# What a helix-lined groove asks of a binder: a Crp/Fnr-family case study

I140 is the residue to know on this target. It sits in a helical stretch of the protein, and four side chains of the starting binder converge on it: L12 and I16 from the first helix, F51 and M54 from the second. Around it lie more greasy residues, L133, L136, V143 and L147, interspersed with charged ones such as R141, D144 and E151. Any binder here has to satisfy both kinds of neighbor.

The target is a putative transcriptional regulator of the Crp/Fnr family from Rhodomicrobium, possibly a single domain of it.

Target sequence: MLDHKIELLQQVPLFRGLSEELLEAIAAIGQKTFFEADAKLITEGETGSTAYLIMTGKAGCPRIEAGELYVEDLWPGTLVGELGMLVETVHSVSVTAQERLRALAFSRDAFRATMEKHPELAEHISEKLLVRLHGLAAEIRRVDGKLAEIEKSEQAA

The binder is a 65-residue minibinder. Its long first helix runs from the target's I150 and E151, past I140, to the loop at V87–S92 and on to R112, M115 and E116. Its second helix adds contacts around H134, I140 and D144.

Starting binder sequence: SRRRKRRLLRFLSSYIIKPALKFFLVMFKLFSFKGGSDDAVREVESLFREFAEMSSRYSEKLERA

The structures and the verdicts on binding below are all computed; nothing was tested at the bench. Each design is compared with the parent, the best design so far, and replaces it only if it is predicted to be better.

## 1. Y15Q

Y15, on the binder's first helix, rests against I64, the one strand residue in the target site. Glutamine is polar and has no ring. Tell me if Y15Q compromises binding.

No, predicted binding is intact, at about the parent's level, and the parent stays. Q15 makes only marginal contact with I64. The likely reading is that this contact contributes little, since losing most of it costs nothing visible.

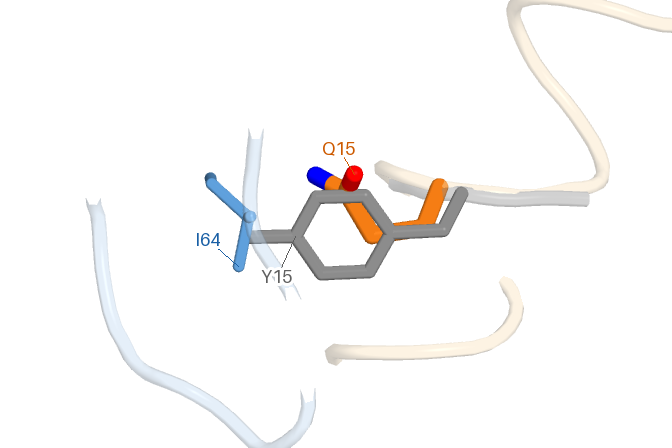
Y15Q, with the old tyrosine in gray, the new glutamine in orange and the target's I64 in blue. Each close-up shows one of several predicted models, with close polar atoms joined by dashes; the discussion ignores those that don't recur across predictions.

## 2. K22L + E43V

K22, on helix 1, packs against the target's T89 and hydrogen-bonds to S92 and to the backbone of V90. E43, on helix 2, packs against L130 and H134 and hydrogen-bonds to H134. Both substitutions swap a charged side chain for a greasy one. Does K22L + E43V strengthen or weaken the complex with the target?

It weakens it, according to the prediction, and the parent is kept. L22 only grazes S92, and V43 is just within reach of L130 and H134. Neither replacement side chain can form the lost hydrogen bonds, which probably matters, though the pair doesn't show which loss counts more.

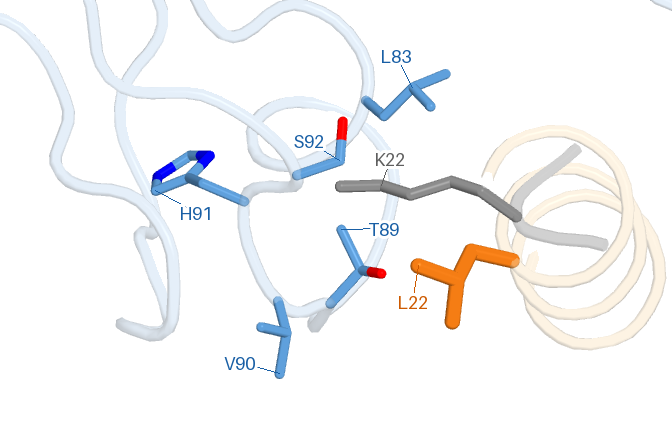
K22L, with the old lysine in gray, the new leucine in orange and the target's L83, T89, V90, H91 and S92 in blue.

## 3. F31S

F31 lies toward the end of helix 1 and makes only slight contact with the target's S126. Serine is far smaller, and polar. After F31S, does the binder bind the target more or less avidly?

Much less avidly, it seems from the model, and the parent stays. S31 can't be placed reliably against the target. Losing a large hydrophobic ring probably hurts, but one faint contact with S126 doesn't explain so large a drop.

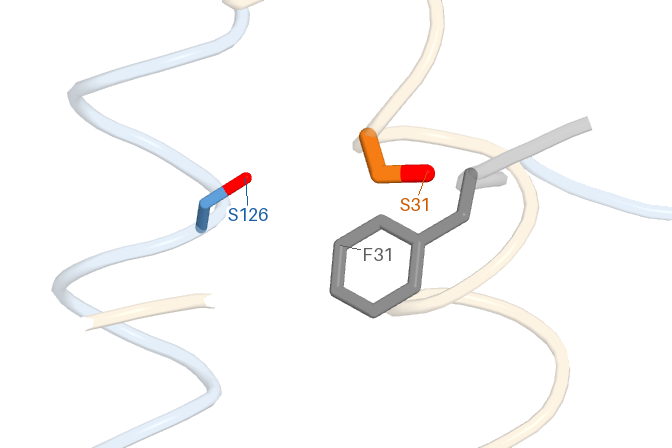
F31S, with the old phenylalanine in gray, the new serine in orange and the target's S126 in blue.

## 4. P19M + M27F

P19, in helix 1, has no lasting contact with the target. M27, two turns further along, packs against L129. Is P19M + M27F expected to be affinity-enhancing or affinity-reducing?

Expected to be reducing; the parent is retained. Neither M19 nor F27 settles into a dependable position in the model. The bulkier, stiffer ring at 27 may fit less well beside L129 than flexible methionine, but P19M changed too, so the blame can't be assigned.

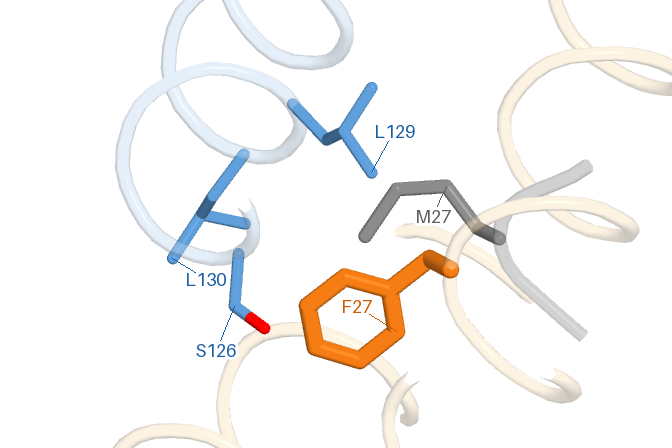
M27F, with the old methionine in gray, the new phenylalanine in orange and the target's S126, L129 and L130 in blue.

## 5. R6T + F23I

R6, near the start of helix 1, has no steady partner on the target. F23 is much busier, packing against L83, L129, R132 and L133. Isoleucine stays greasy but is smaller. How's binding affected by R6T + F23I?

Positively, by prediction: this design is better and becomes the new parent. I23 keeps L129, R132 and L133 and gives up L83, while T6 still touches nothing steadily. Elsewhere, K5 reaches L147, I16 reaches L136 and I17 reaches I140, though Y58 loses L147. A smaller side chain at 23 may let the helix sit closer, but the two substitutions were never separated.

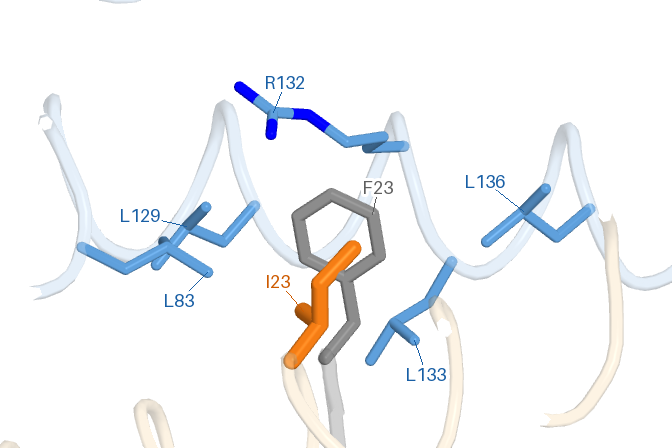
F23I, with the old phenylalanine in gray, the new isoleucine in orange and the target's L83, L129, R132, L133 and L136 in blue.

## 6. F33I

F33, near the far end of helix 1, packs against the target's R112, M115 and E116. Isoleucine is hydrophobic too, but lacks the ring. Tell me if F33I compromises binding.

No, binding is predicted to hold at about the same level, and the parent is unchanged. I33 keeps M115 and E116 but loses R112. Nearby, L30 gains M115 and I125, and V26 trades L83 for L129; K5 loses I150, and K22 its hydrogen bond to S92. These gains and losses plausibly offset one another.

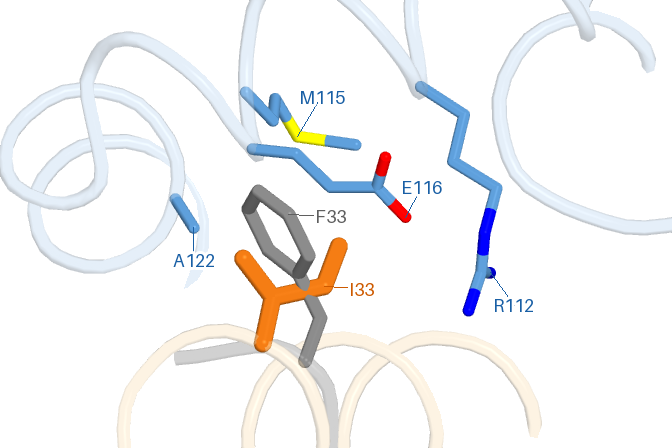
F33I, with the old binder laid onto the new pose, phenylalanine in gray, isoleucine in orange and the target's R112, M115, E116 and A122 in blue.

## 7. F33W

The same F33, with the same three neighbors, now faces a larger aromatic replacement. Does F33W strengthen or weaken the complex with the target?

It strengthens it, in the model's estimate, and W33 is carried forward. Tryptophan keeps R112, M115 and E116, and the only listed loss is K34's packing on A122. No new partner appears, so the likeliest gain is the broader aromatic surface laid over the same residues.

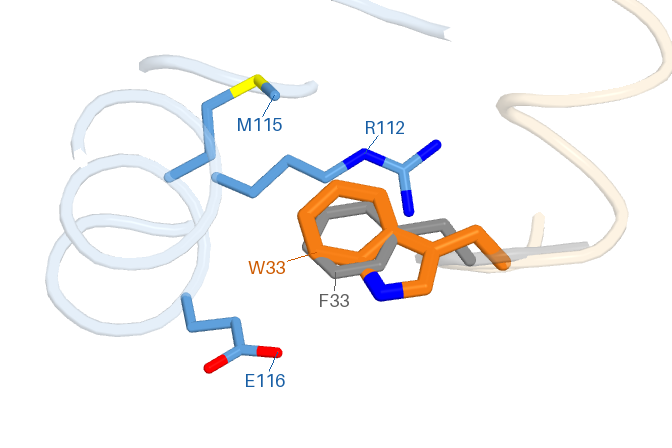
F33W, with the old phenylalanine in gray, the new tryptophan in orange and the target's R112, M115 and E116 in blue.

## 8. K22R

In the current parent, K22 packs against L83 and T89 and hydrogen-bonds to S92 and to the backbone of V90. Arginine keeps the positive charge on a larger head group. After K22R, does the binder bind the target more or less avidly?

Apparently neither; predicted binding looks unchanged, and K22 remains in the parent. R22 keeps the hydrogen bond to the backbone of V90 and packs against S92, but loses L83 and T89. The shared charge and hydrogen-bonding ability probably make the two interchangeable here.

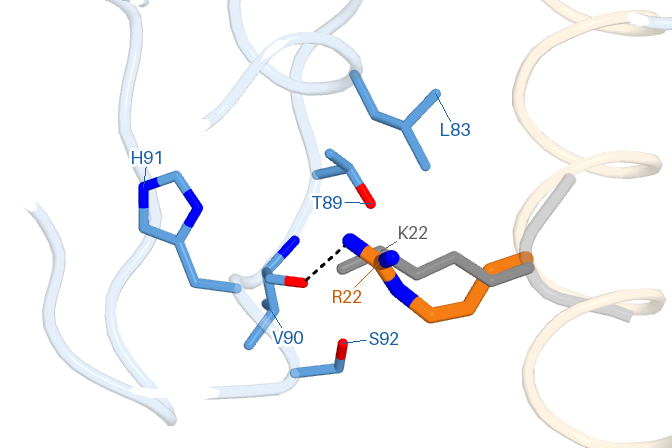
K22R, with the old lysine in gray, the new arginine in orange and the target's L83, T89, V90, H91 and S92 in blue.

## 9. K34Y

K34 sits next to W33 and has only loose contact with M115, E116 and A122. Tyrosine would exchange its charge for an aromatic ring. Is K34Y expected to be affinity-enhancing or affinity-reducing?

Expected to be neither, so the parent stands. Y34 does pack against all three residues, and W33 gains V87, L30 gains M115 and V26 gains L129. Against that, K29 loses its hydrogen bond to the backbone of E88, K22 loses T89 and L30 loses L86. The local improvement is probably paid for by its neighbors.

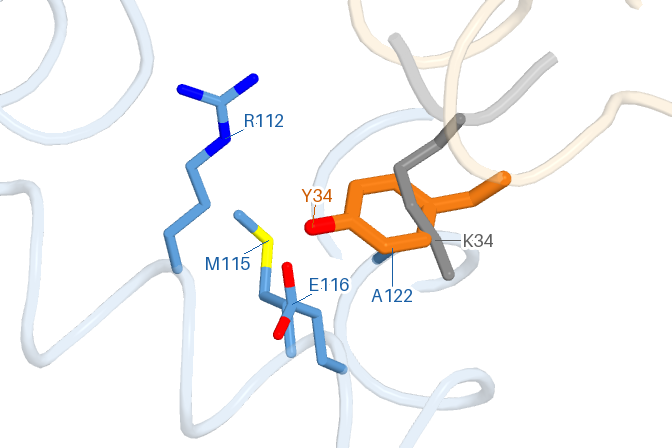
K34Y, with the old lysine in gray, the new tyrosine in orange and the target's R112, M115, E116 and A122 in blue.

## 10. S13Q + F31Y

S13, on helix 1, has no steady target contact, and F31 still only brushes S126. Tyrosine keeps the ring and adds a hydroxyl. How's binding affected by S13Q + F31Y?

Positively, the prediction says, and both substitutions enter the parent. Yet the contacts hardly move: Q13 has no steady partner, and Y31 touches S126 as lightly as before. They don't explain the gain, nor which substitution brings it. At least Y31 retains the aromatic bulk that F31S removed.

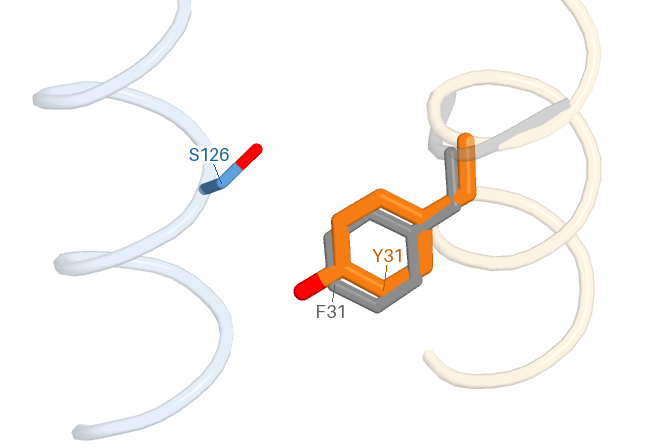
F31Y, with the old phenylalanine in gray, the new tyrosine in orange and the target's S126 in blue.

## 11. F24Y + K29F

F24 packs against the target's L133. K29 packs against V87 and hydrogen-bonds to the backbone of E88. One substitution adds a polar group to a ring; the other replaces a charge with a ring. Tell me if F24Y + K29F compromises binding.

Yes, binding is predicted to be badly compromised, and the parent is kept. Y24 loses L133. F29 holds V87 and adds R112, but cannot replace the side-chain hydrogen bond to E88. Those two losses are the likely culprits, in unknown proportion, and they outweigh small gains by L25, V26 and L30.

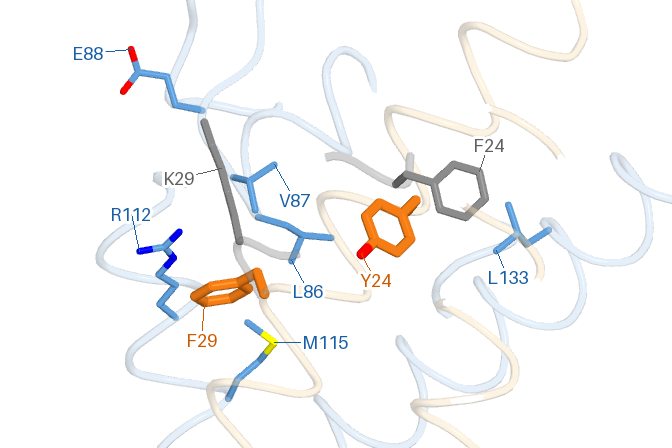
F24Y and K29F, with the old side chains in gray, the new ones in orange and the target's L86, V87, E88, R112, M115 and L133 in blue.

## 12. L12Q + I16V

This pair sits at the center of the site. L12 packs against I140 and V143, and I16 against L136, E139 and I140. Does L12Q + I16V strengthen or weaken the complex with the target?

It weakens it, by the computed ranking, so the parent stays. Strikingly, Q12 and V16 keep every one of those partners. Contact alone is evidently not enough: a polar glutamine against I140 and V143 is probably a poorer match than leucine, and valine offers less bulk than isoleucine. The pair can't divide the cost.

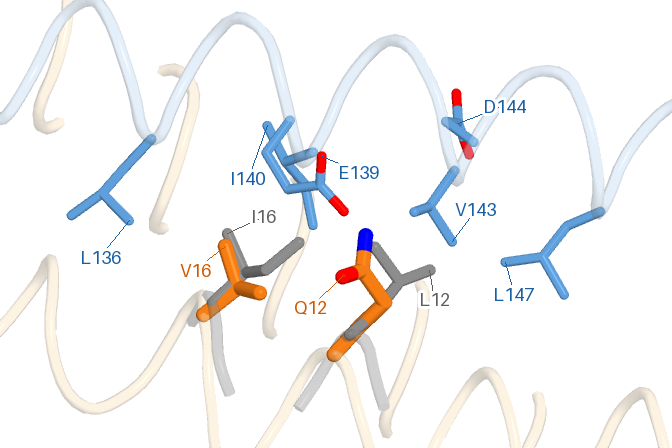
L12Q and I16V, with the old side chains in gray, the new ones in orange and the target's L136, E139, I140, V143, D144 and L147 in blue.

## 13. L9I + L30I

L9 packs against L147 near one end of the site, and L30 against L86 and V87 near the other. Both substitutions preserve size and greasiness but move the branch in the side chain. After L9I + L30I, does the binder bind the target more or less avidly?

Less avidly, it seems from the prediction, and the parent is retained. I9 keeps L147, but I30 swaps L86 and V87 for A122. Y15 also loses I64, and K29 its hydrogen bond to the backbone of E88. Side-chain shape probably matters at one or both positions.

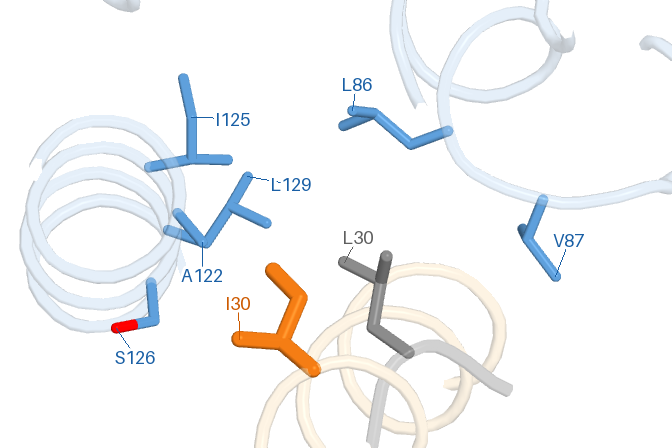
L30I, with the old leucine in gray, the new isoleucine in orange and the target's L86, V87, A122, I125, S126 and L129 in blue.

## 14. K22R

K22R returns, now in a parent that also carries Q13 and Y31. K22 still packs against L83 and T89 and hydrogen-bonds to S92 and the backbone of V90. Is K22R expected to be affinity-enhancing or affinity-reducing?

Expected to be neither, and lysine stays. R22 again keeps the bond to the backbone of V90 and packs against S92 while losing L83 and T89. The retained positive charge and polar contact likely compensate for the lost packing.

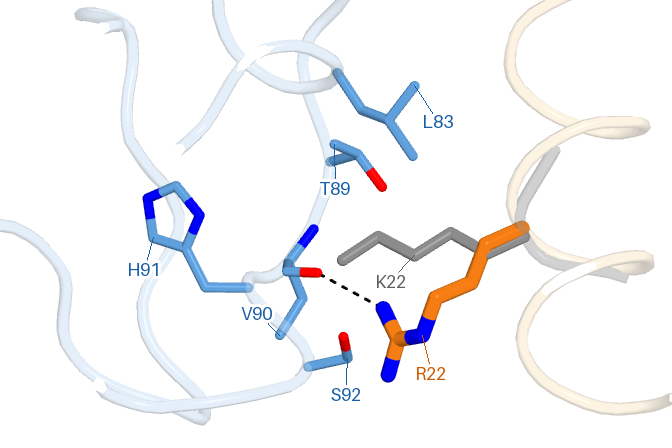
K22R in the updated parent, with lysine in gray, arginine in orange and the target's L83, T89, V90, H91 and S92 in blue.

## 15. E50Y

E50, on helix 2, forms a salt bridge with the target's R141. Tyrosine gives up that charge for an aromatic ring. How's binding affected by E50Y?

Positively, as modelled, and Y50 joins the parent. It packs against I140 instead of pairing with R141. R57 also loses its salt bridge with D144, and Y58 its packing on I140. Greasy contact with I140 is probably worth more here than the surface charge pairs given up.

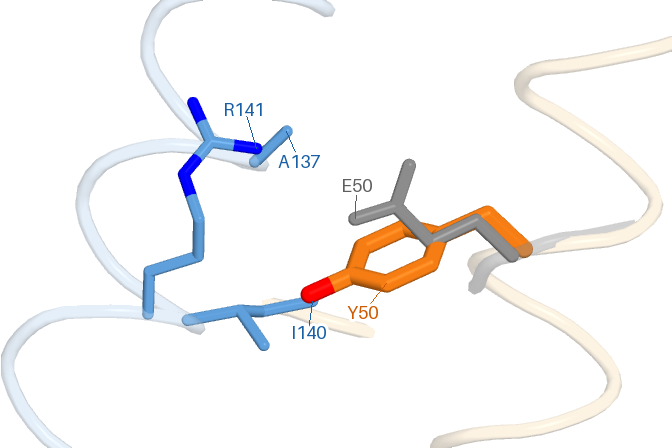
E50Y, with the old glutamate in gray, the new tyrosine in orange and the target's A137, I140 and R141 in blue.

## 16. L12R + I16Y

Back at the center, L12 packs against I140 and V143, and I16 against L136, E139 and I140. The replacements are a long charged side chain and a bulky ring. Tell me if L12R + I16Y compromises binding.

Yes, binding is predicted to be severely compromised, and the parent stays. R12 does gain a salt bridge with D144 and a hydrogen bond to the backbone of V143, but loses I140. Y16 loses L136, and L8 loses both V143 and L147. The larger side chains probably disturb the greasy packing, at a cost the new polar bonds don't repay.

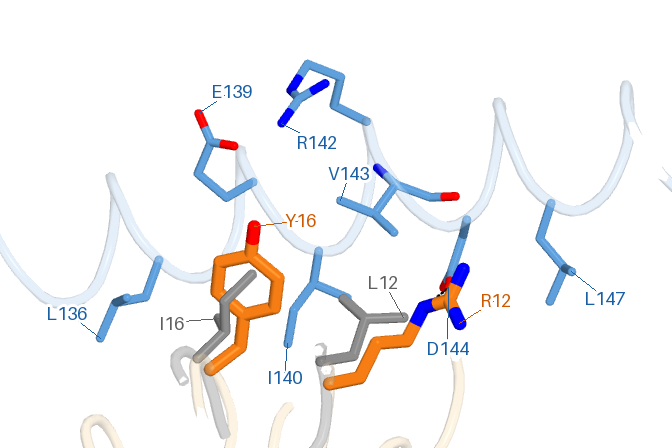
L12R and I16Y, with the old side chains in gray, the new ones in orange and the target's L136, E139, I140, R142, V143, D144 and L147 in blue.

## 17. K22R

The parent now has Y50 on helix 2, while K22 keeps its familiar partners: L83, T89, S92 and the backbone of V90. Does K22R strengthen or weaken the complex with the target?

It does neither, the prediction indicates, and K22 is kept. R22 makes the same trade, holding the backbone of V90 and packing against S92 without L83 or T89. A positive, hydrogen-bonding side chain seems to be what counts, and either residue supplies it.

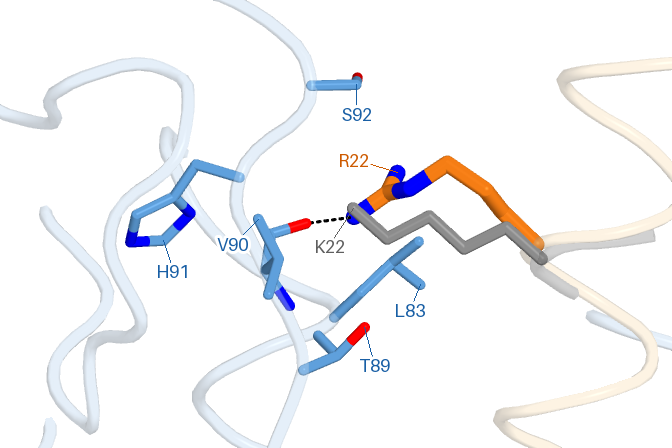
K22R in the parent carrying Y50, with lysine in gray, arginine in orange and the target's L83, T89, V90, H91 and S92 in blue.

## The best design

The overall best is the parent after E50Y. It carries R6T, S13Q, F23I, F31Y, F33W and E50Y, and is predicted to bind far better than the starting design.

Final binder sequence: SRRRKTRLLRFLQSYIIKPALKIFLVMFKLYSWKGGSDDAVREVESLFRYFAEMSSRYSEKLERA

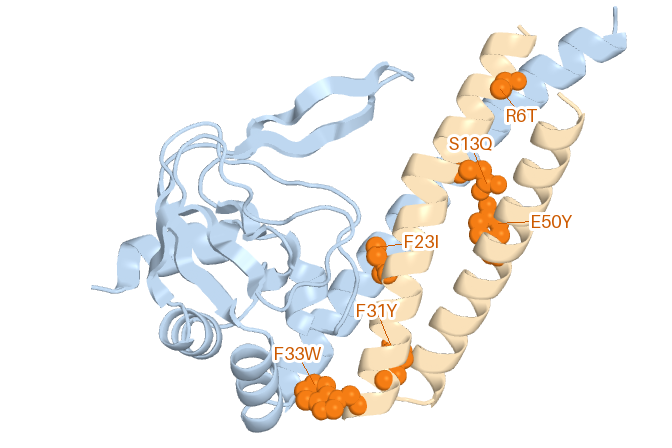
The whole final complex, with the target in pale blue, the binder in pale orange and the side chains that differ from the start as orange spheres.

## What this target wants from a binder

The predictions favor a greasy core along helix 1. Binder positions 12 and 16, facing L136, I140 and V143, look best as leucine and isoleucine: both pairs of replacements there fared worse, even when contacts were kept or a salt bridge was gained. Leucines at 9 and 30 also look worth keeping, though they were only changed together. Isoleucine at 23 suits L129 and L133, with the caveat that it arrived alongside R6T.

Aromatic side chains are favored in particular places. Tryptophan at 33 is predicted to improve on phenylalanine over R112, M115 and E116, while isoleucine merely matches it. Tyrosine at 50 does better against I140 than a glutamate paired with R141. Position 31 needs more than serine; tyrosine is promising there, but came with S13Q.

At the V87–S92 loop, the favored side chains are long and positive. Lysine or arginine serves equally well at 22, and lysine at 29 can reach the backbone of E88. Designs that put greasy residues at either position fared worse, though always with a second substitution. Positions 15 and 34 look tolerant of the single changes tried.

What to avoid, then, is polarity or excess bulk in the core around I140, lost hydrogen bonds at the loop, and the assumption that a new contact or salt bridge must help. On this target, the predictions often say otherwise.